Target, a bacterial rubrerythrin family protein: MNNDVTSLVDESINLELNVSDIYLLFYKFFPNDAEFWWKLALEEKNHAALIRGGKEYFEPVNKFPHNLLHHSLQNLKDTNSKLLSLIKNFENTPPSREEAFNIALEIENSACELHYQNFIDEEVNSTTDKIFKKLNKDDKDHAMRIRSYMEKHGITGQSENG

Starting minibinder: MKEDILDKLQKANFSVLTGKKERFSEELREIAELLIDLADESGHSSETKKTARKLLKMLKKPDSLSPEELMDVQSELIRIFMALAAQ

Predicted starting complex, target first:
Amino acid sequence: MNNDVTSLVDESINLELNVSDIYLLFYKFFPNDAEFWWKLALEEKNHAALIRGGKEYFEPVNKFPHNLLHHSLQNLKDTNSKLLSLIKNFENTPPSREEAFNIALEIENSACELHYQNFIDEEVNSTTDKIFKKLNKDDKDHAMRIRSYMEKHGITGQSENG
Amino acid sequence: MKEDILDKLQKANFSVLTGKKERFSEELREIAELLIDLADESGHSSETKKTARKLLKMLKKPDSLSPEELMDVQSELIRIFMALAAQ
Repeated sequence: MNNDVTSLVDESINLELNVSDIYLLFYKFFPNDAEFWWKLALEEKNHAALIRGGKEYFEPVNKFPHNLLHHSLQNLKDTNSKLLSLIKNFENTPPSREEAFNIALEIENSACELHYQNFIDEEVNSTTDKIFKKLNKDDKDHAMRIRSYMEKHGITGQSENG
Repeated sequence: MKEDILDKLQKANFSVLTGKKERFSEELREIAELLIDLADESGHSSETKKTARKLLKMLKKPDSLSPEELMDVQSELIRIFMALAAQ
């Protein structure tokens, strides 16, 4: 694996962990929504574990699913910088409940998260793909789950109003 | 046996943790026990088995584990499974 691919793997792991950290903050801030946020945080942390396990155990035997990785290192770095800034800001000033859900929607509609969803939806082409897809079988479309939860609980999408 | 472990890992992803630590811990304990068996059958390194046994011991006292610590245990079980599955 060359240095550019290694950087893509590392930044992809960081992205999943940073998203998990944001959802864990929401878990702590909003006890009435805690089960929802905890489950999303767990799923993101599991995504990081899968990518890390792929690098550590599947790459050395030429079974790493390279189509799992987002193709733009710069997009990954930019997204991670924004996520780290959000984490810092929320630690100082928690968002409102509506802000938390709308920020989560924005995160899940990012190009990096959409790429991961496309990988999950693709045909199984390897033993590694089977493992990744089976572990994520019911981790589908986080954006849809966020929108459904918001609708069920009367939470308004107001990203324009910030 | 790998498929059985994979199915159980998938099932544990749906466990609701808030107020149900014992059930989630029980599911993870079952996975850890199966991973130890798989490592024994494969002749895999003692380090993999040592890690799985440590996680099993932690899961026998779930009240001492935070929700974040339970997430970390599941992440480690996934990594052990991937180490065994890569062969």

The site was a largely helical face of the target. Binder helix 4 ran from the target's Leu24 and Trp38, past Lys45 and Leu50, to Tyr57 and Phe58, while binder helix 1 lay against target residues from Ile131 to Asp138. All structures and effects described here are model predictions, plausible but untested by experiment. Each step was made on, and compared with, the best design so far, called the working design.

Step 1 introduced Val16Thr/Met71Gln/Ala83Pro/Ala85Lys into the binder. Met71, in helix 4, had packed against the target's Leu24, Trp38, Ala41, Leu42 and Lys45, and Ala83 against Tyr57; the other positions contributed little. The set was predicted to destabilize the complex and was dropped. Gln71 formed hydrogen bonds but left Leu24 and Ala41, and the binder shifted off Phe58. A polar amide probably suited this hydrophobic patch poorly, and proline may have strained the helix.

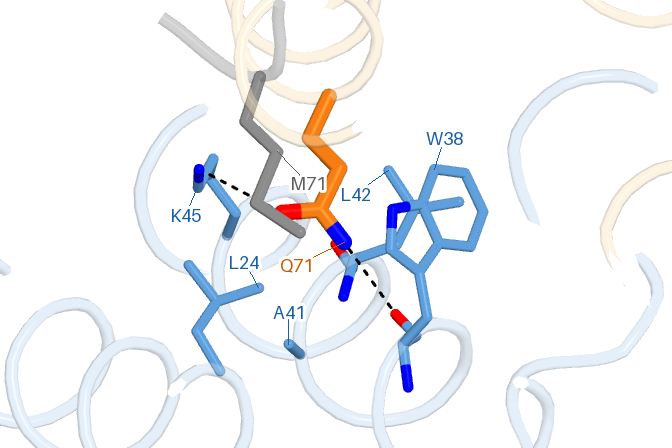
Met71Gln beside target Leu24, Trp38 and Leu42, with the old side chain gray, the new one orange and target residues blue. In every panel, a dashed line is a polar contact in that particular model; some don't hold up in repeat predictions, and the text doesn't count them.

Step 2, Met71Ile/Ile78Val, changed the same methionine and a helix 4 isoleucine resting on target Asn46, Ala49 and Leu50. The pair was predicted to destabilize the complex and was discarded. Ile71 no longer reached Leu24, and the shorter Val78 lost Asn46, so thinner packing was a plausible cause.

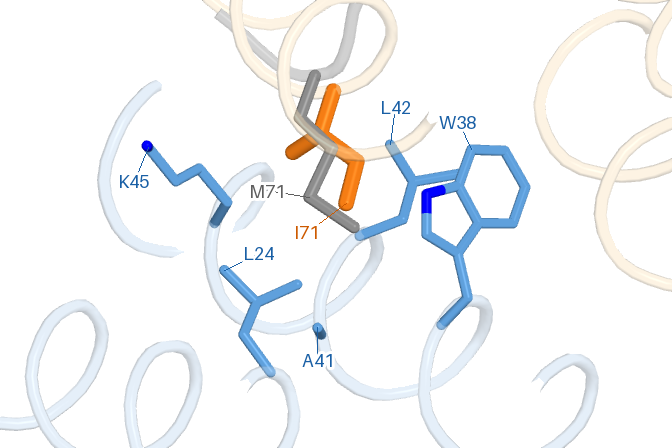
Met71Ile with target Leu24, Trp38, Ala41 and Leu42.

Step 3, Val16His/Met71Leu/Ala83Ile, altered a free loop residue, the methionine on target Trp38 and the alanine on Tyr57. The model predicted strong destabilization. His16 hydrogen-bonded to Glu35 and Leu71 kept most of the methionine's contacts, but Ile83 made no steady contact and the binder lost Phe58. The bulkier residue may have unseated the end of helix 4.

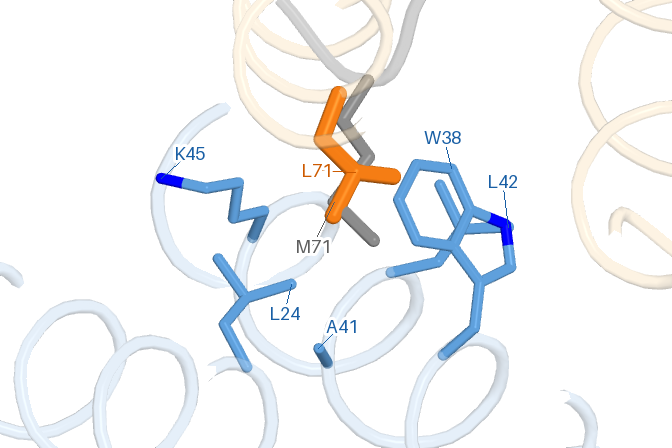
Met71Leu with target Leu24, Trp38, Leu42 and Lys45.

In step 4, Leu17Ile/Ala83Val, the loop leucine had lacked a steady partner, while Ala83 had touched target Tyr57. Predicted stability was essentially unchanged, and the starting design was retained. The binder shifted, placing Ile17 on Glu35 and Trp38 and Val83 on Gly53 and Glu56. Lost packing on Tyr27 and Phe58 apparently offset these gains.

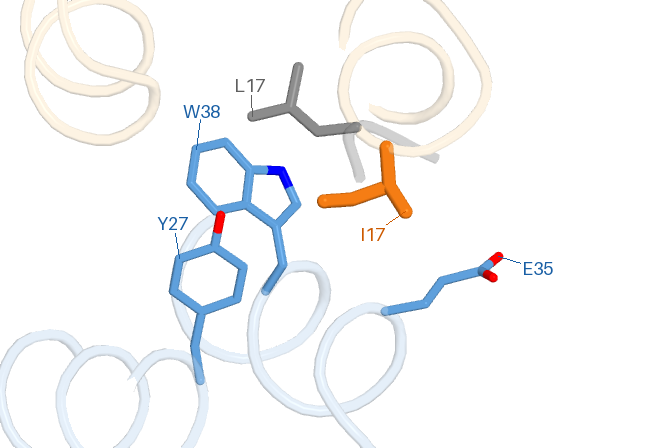
Leu17Ile near target Tyr27, Glu35 and Trp38.

Step 5 made Arg79Glu/Met82Leu in helix 4. Arg79 had paired with target Glu56 but sat close to the like-charged Arg52; Met82 had filled a pocket formed by Leu50, Gly53, Phe58 and Phe132. These mutations were predicted to stabilize the complex and entered the working design. Glu79 formed a salt bridge with Arg52, and Leu82 occupied the same pocket. Relief of charge repulsion was a likely contributor, although neither mutation was tried alone.

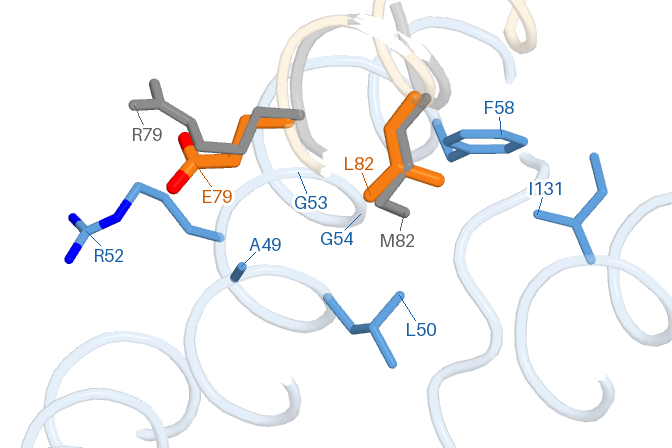
Arg79Glu/Met82Leu with target Leu50, Arg52, Gly53 and Phe58.

Step 6 was Val16Ala/Thr18Pro/Pro67Gly. In the loop, Val16 now lay on target Trp38 and Leu42, and Thr18 grazed Glu35; Pro67, in helix 4, covered Tyr27 and Trp38. Stabilization was predicted, and all three were carried forward. Pro18 packed on Tyr27, Glu35 and Trp38 as the smaller Ala16 and Gly67 receded, and the binder's Phe14 backbone hydrogen-bonded to target Lys39. Proline may have both stiffened the loop and taken over the aromatic surface.

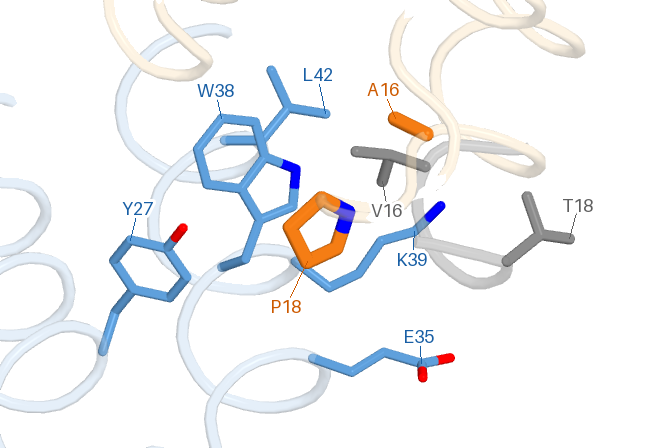
Val16Ala/Thr18Pro with target Tyr27, Glu35, Trp38 and Leu42.

Step 7, Pro18Ala/Asp72Glu, replaced that loop proline and a helix 4 aspartate paired with target Lys45. The complex was predicted to be greatly destabilized. Glu72 preserved the salt bridge, whereas Ala18 only brushed Glu35 and the backbone bond to Lys39 disappeared. This pointed to loss of the proline as the likelier cause.

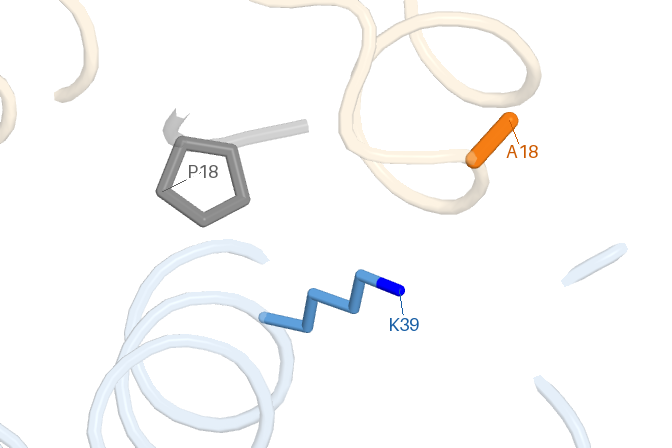
Pro18Ala near target Lys39, with the old binder laid onto the new pose.

Step 8 introduced Phe81His/Leu82Phe, where Phe81 had been at the edge of target Ile131 and Leu82 in the Leu50 pocket. A large destabilization was predicted. Phe82 additionally reached Ile131 and Leu135, but the binder lost contacts with Lys137, Lys39 and Glu35. The ring may have been too large to fit without disturbing helix 1 and the loop.

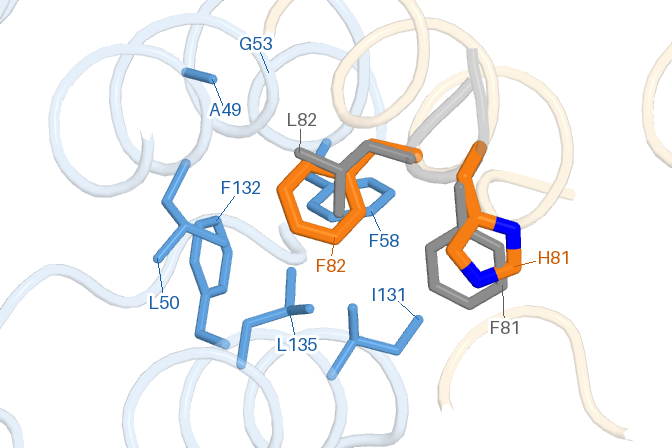
Phe81His/Leu82Phe with target Leu50, Phe58, Ile131 and Leu135.

Step 9, Leu17Met/Leu82Asn, changed a loop contact with target Glu35 and the same pocket leucine. It was predicted to destabilize the complex severely. Met17 stayed on Glu35, while Asn82 hydrogen-bonded to Thr128 and the Leu50 backbone but left Phe58 and Phe132. The polar bonds probably could not replace hydrophobic burial.

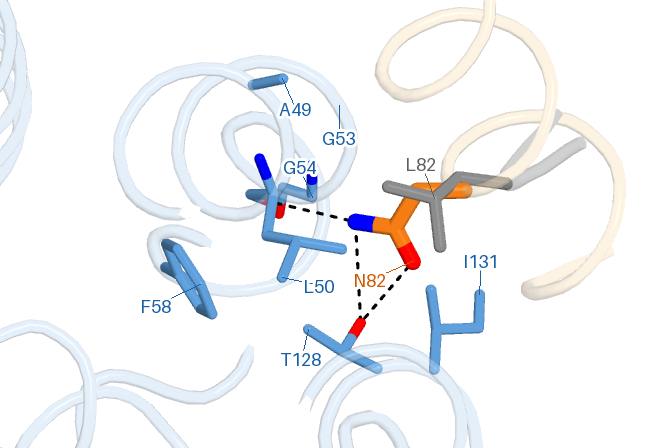
Leu82Asn with target Leu50, Phe58 and Thr128.

Step 10 combined Asp7Glu/Leu82Tyr/Ala83Gln/Ala86Gly. Asp7, in helix 1, had paired with target Lys134, Leu82 had filled its pocket, and the alanines had rested on Tyr57, with Ala86 also on Phe58. The prediction was marked destabilization. Glu7 lost the salt bridge, Tyr82 left Phe58 and Phe132, and Gln83 and Gly86 made little or no contact. Any of these losses could have mattered.

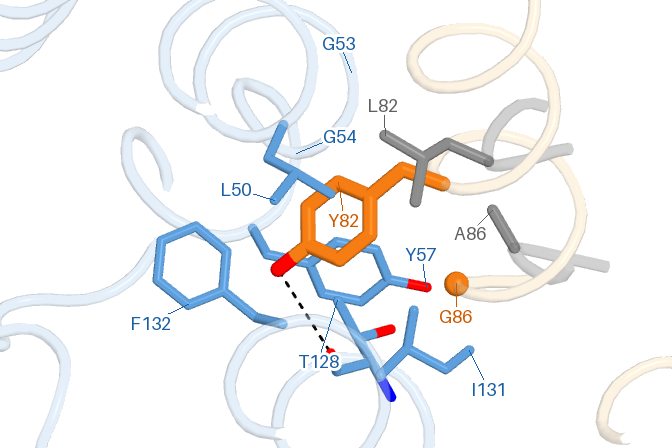
Leu82Tyr/Ala86Gly with target Leu50, Tyr57 and Phe132.

Step 11 made Gly67Trp/Glu68Gln/Ser75His in helix 4. Glu68 had touched target Leu24 and paired with Lys28; Gly67 and Ser75 had made only glancing contacts. The set was predicted to destabilize the complex substantially. Trp67 packed on Trp38 and His75 hydrogen-bonded to Arg52, but the salt bridge was lost and binder Ile78 left Leu50. Lost charge pairing or added bulk may have been responsible. Steps 7 to 11 thus left the working design unchanged.

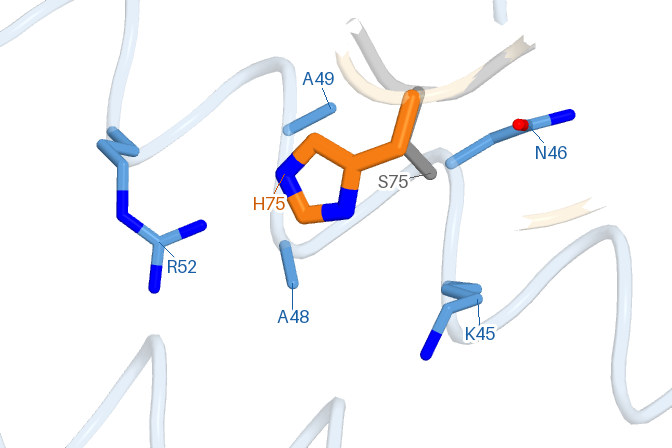
Ser75His with target Ala48, Ala49 and Arg52.

In step 12, Phe14Arg/Glu79Val, the helix 1 phenylalanine had lain against target Asp138 and the glutamate had paired with Arg52. The mutations were predicted to stabilize the complex and were kept. Arg14 formed a salt bridge with Asp138 and retained the backbone bond to Lys39. Val79 packed on Ala49 and Gly53, while binder Glu76 took over the pairing with Arg52. Better charge matching probably helped.

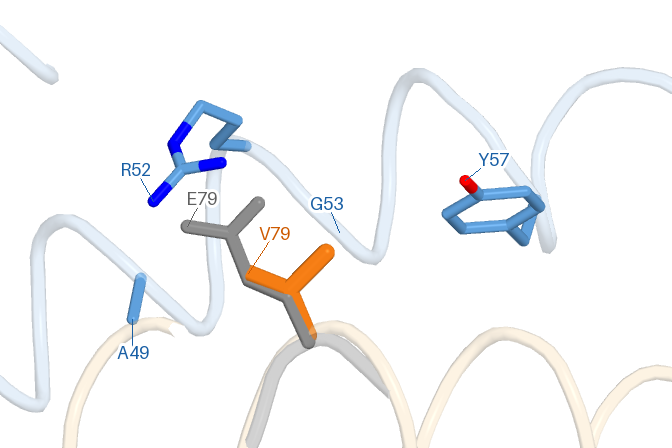
Glu79Val with target Ala49, Arg52 and Gly53.

Step 13, Ala16Leu/Ala83Trp, enlarged a loop residue lightly touching target Trp38, Lys39 and Leu42, and the alanine on Tyr57. Destabilization was predicted, and both were rejected. Leu16 packed on Trp38 and Leu42, and Trp83 stayed on Tyr57, but binder Arg14 lost its packing on Asp138 and its bond to Lys39. The larger loop residue may have displaced this neighbor.

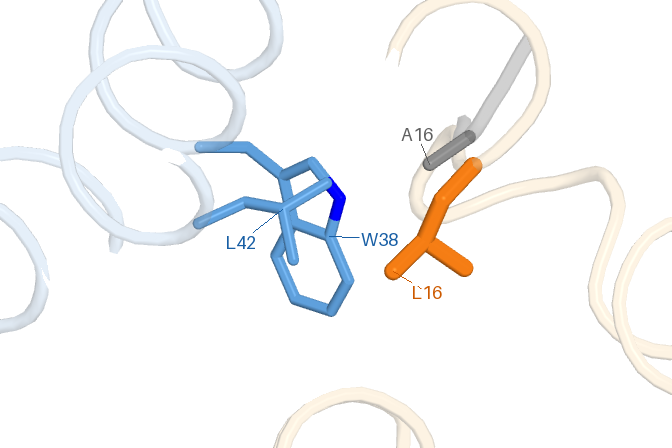
Ala16Leu with target Trp38 and Leu42.

Step 14 was Phe24Arg/Glu68Asp. The binder's Phe24, in helix 2, had skimmed target Leu42, and Glu68 had contacted Leu24 and Lys28. The model found little change in stability, so neither was adopted. Asp68 lost the salt bridge, while Arg24 packed on Trp38, perhaps compensating.

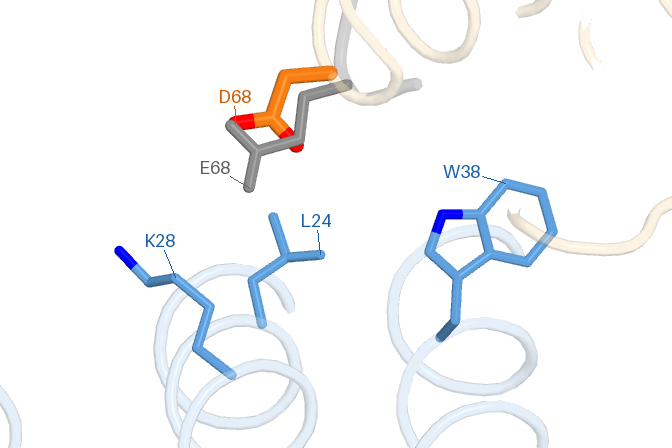
Glu68Asp with target Leu24, Lys28 and Trp38.

Step 15, Ser75Ile/Glu76Lys, replaced a helix 4 serine with only marginal contacts and the glutamate paired with target Arg52. The pair was predicted to destabilize the complex and was set aside. Ile75 packed on Lys45 and Ala49, but Lys76 found no steady partner. Reversing the charge near Arg52 was the likely cost.

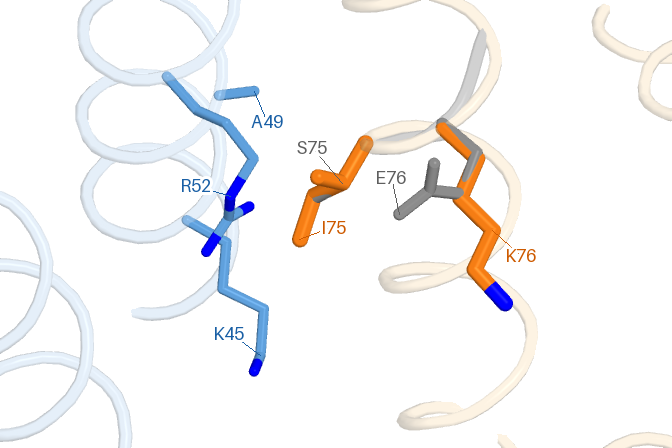
Ser75Ile/Glu76Lys with target Lys45, Ala49 and Arg52.

Step 16 introduced Asn13Val/Gly19Ser/Asp40Glu/Met71Ile. Asn13, in helix 1, had hydrogen-bonded to target Asn46, and Met71 had occupied the Trp38 patch; Gly19 and Asp40 had no steady contacts. The set was predicted to stabilize the complex and was retained. Val13 packed on Leu42 and bonded through its backbone to Lys39, Ser19 hydrogen-bonded to Glu35, and Glu40 remained clear of the target. Ile71 lost Leu24, as in step 2, so the gain may have come from helix 1 and the loop, with Val78 perhaps explaining the earlier loss.

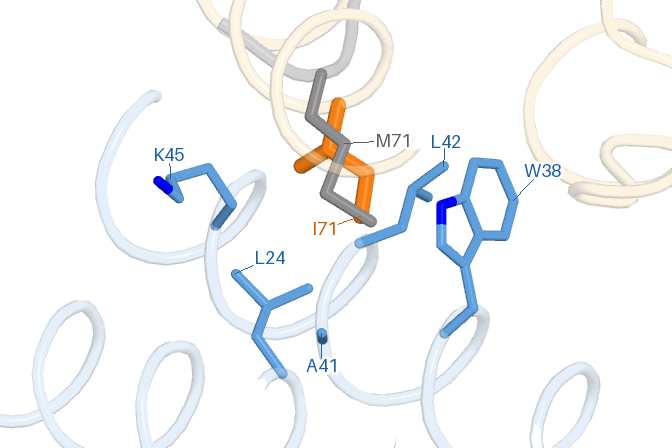
Met71Ile with target Leu24, Trp38, Leu42 and Lys45.

The best design carried the mutations of steps 5, 6, 12 and 16 and was confidently modelled, in a complex predicted to be far more stable than the starting one.

Final sequence: MKEDILDKLQKAVRSALPSKKERFSEELREIAELLIDLAEESGHSSETKKTARKLLKMLKKPDSLSGEELIDVQSELIVIFLALAAQ

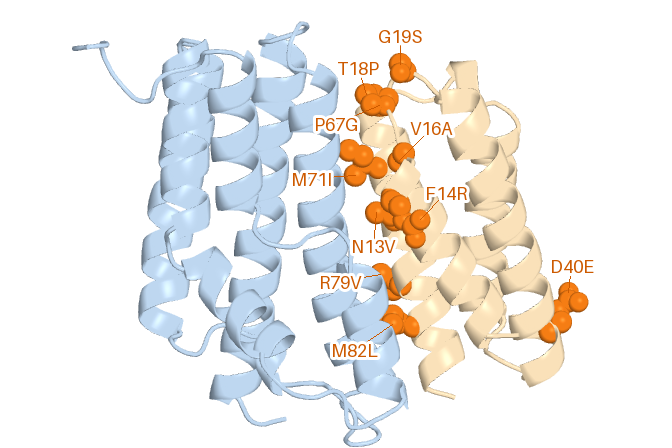
The final complex, with the target pale blue, the binder pale orange and side chains that differ from the start as orange spheres.

Overall, the predictions favored aliphatic binder residues on the target's hydrophobic patches: Leu82 in the Leu50/Phe58/Phe132 pocket, Ile71 or Met71 on Trp38 and Leu42, Ile78 on Ala49, and Leu6 and Leu9 on Leu135. They favored small alanines at 83 and 86 against Tyr57, and a loop with Ala16 and Pro18 over Trp38, backbone bonds to Lys39 and Ser19 beside Glu35. Acidic binder residues at 7, 72 and 76 matched the target's Lys134, Lys45 and Arg52, and Arg14 suited Asp138. Because mutations always came in groups, single assignments remained inferences. The predictions argued against aromatic or polar residues at 82, bulk at 16 or 83, removal of Pro18, and positive charge facing Arg52.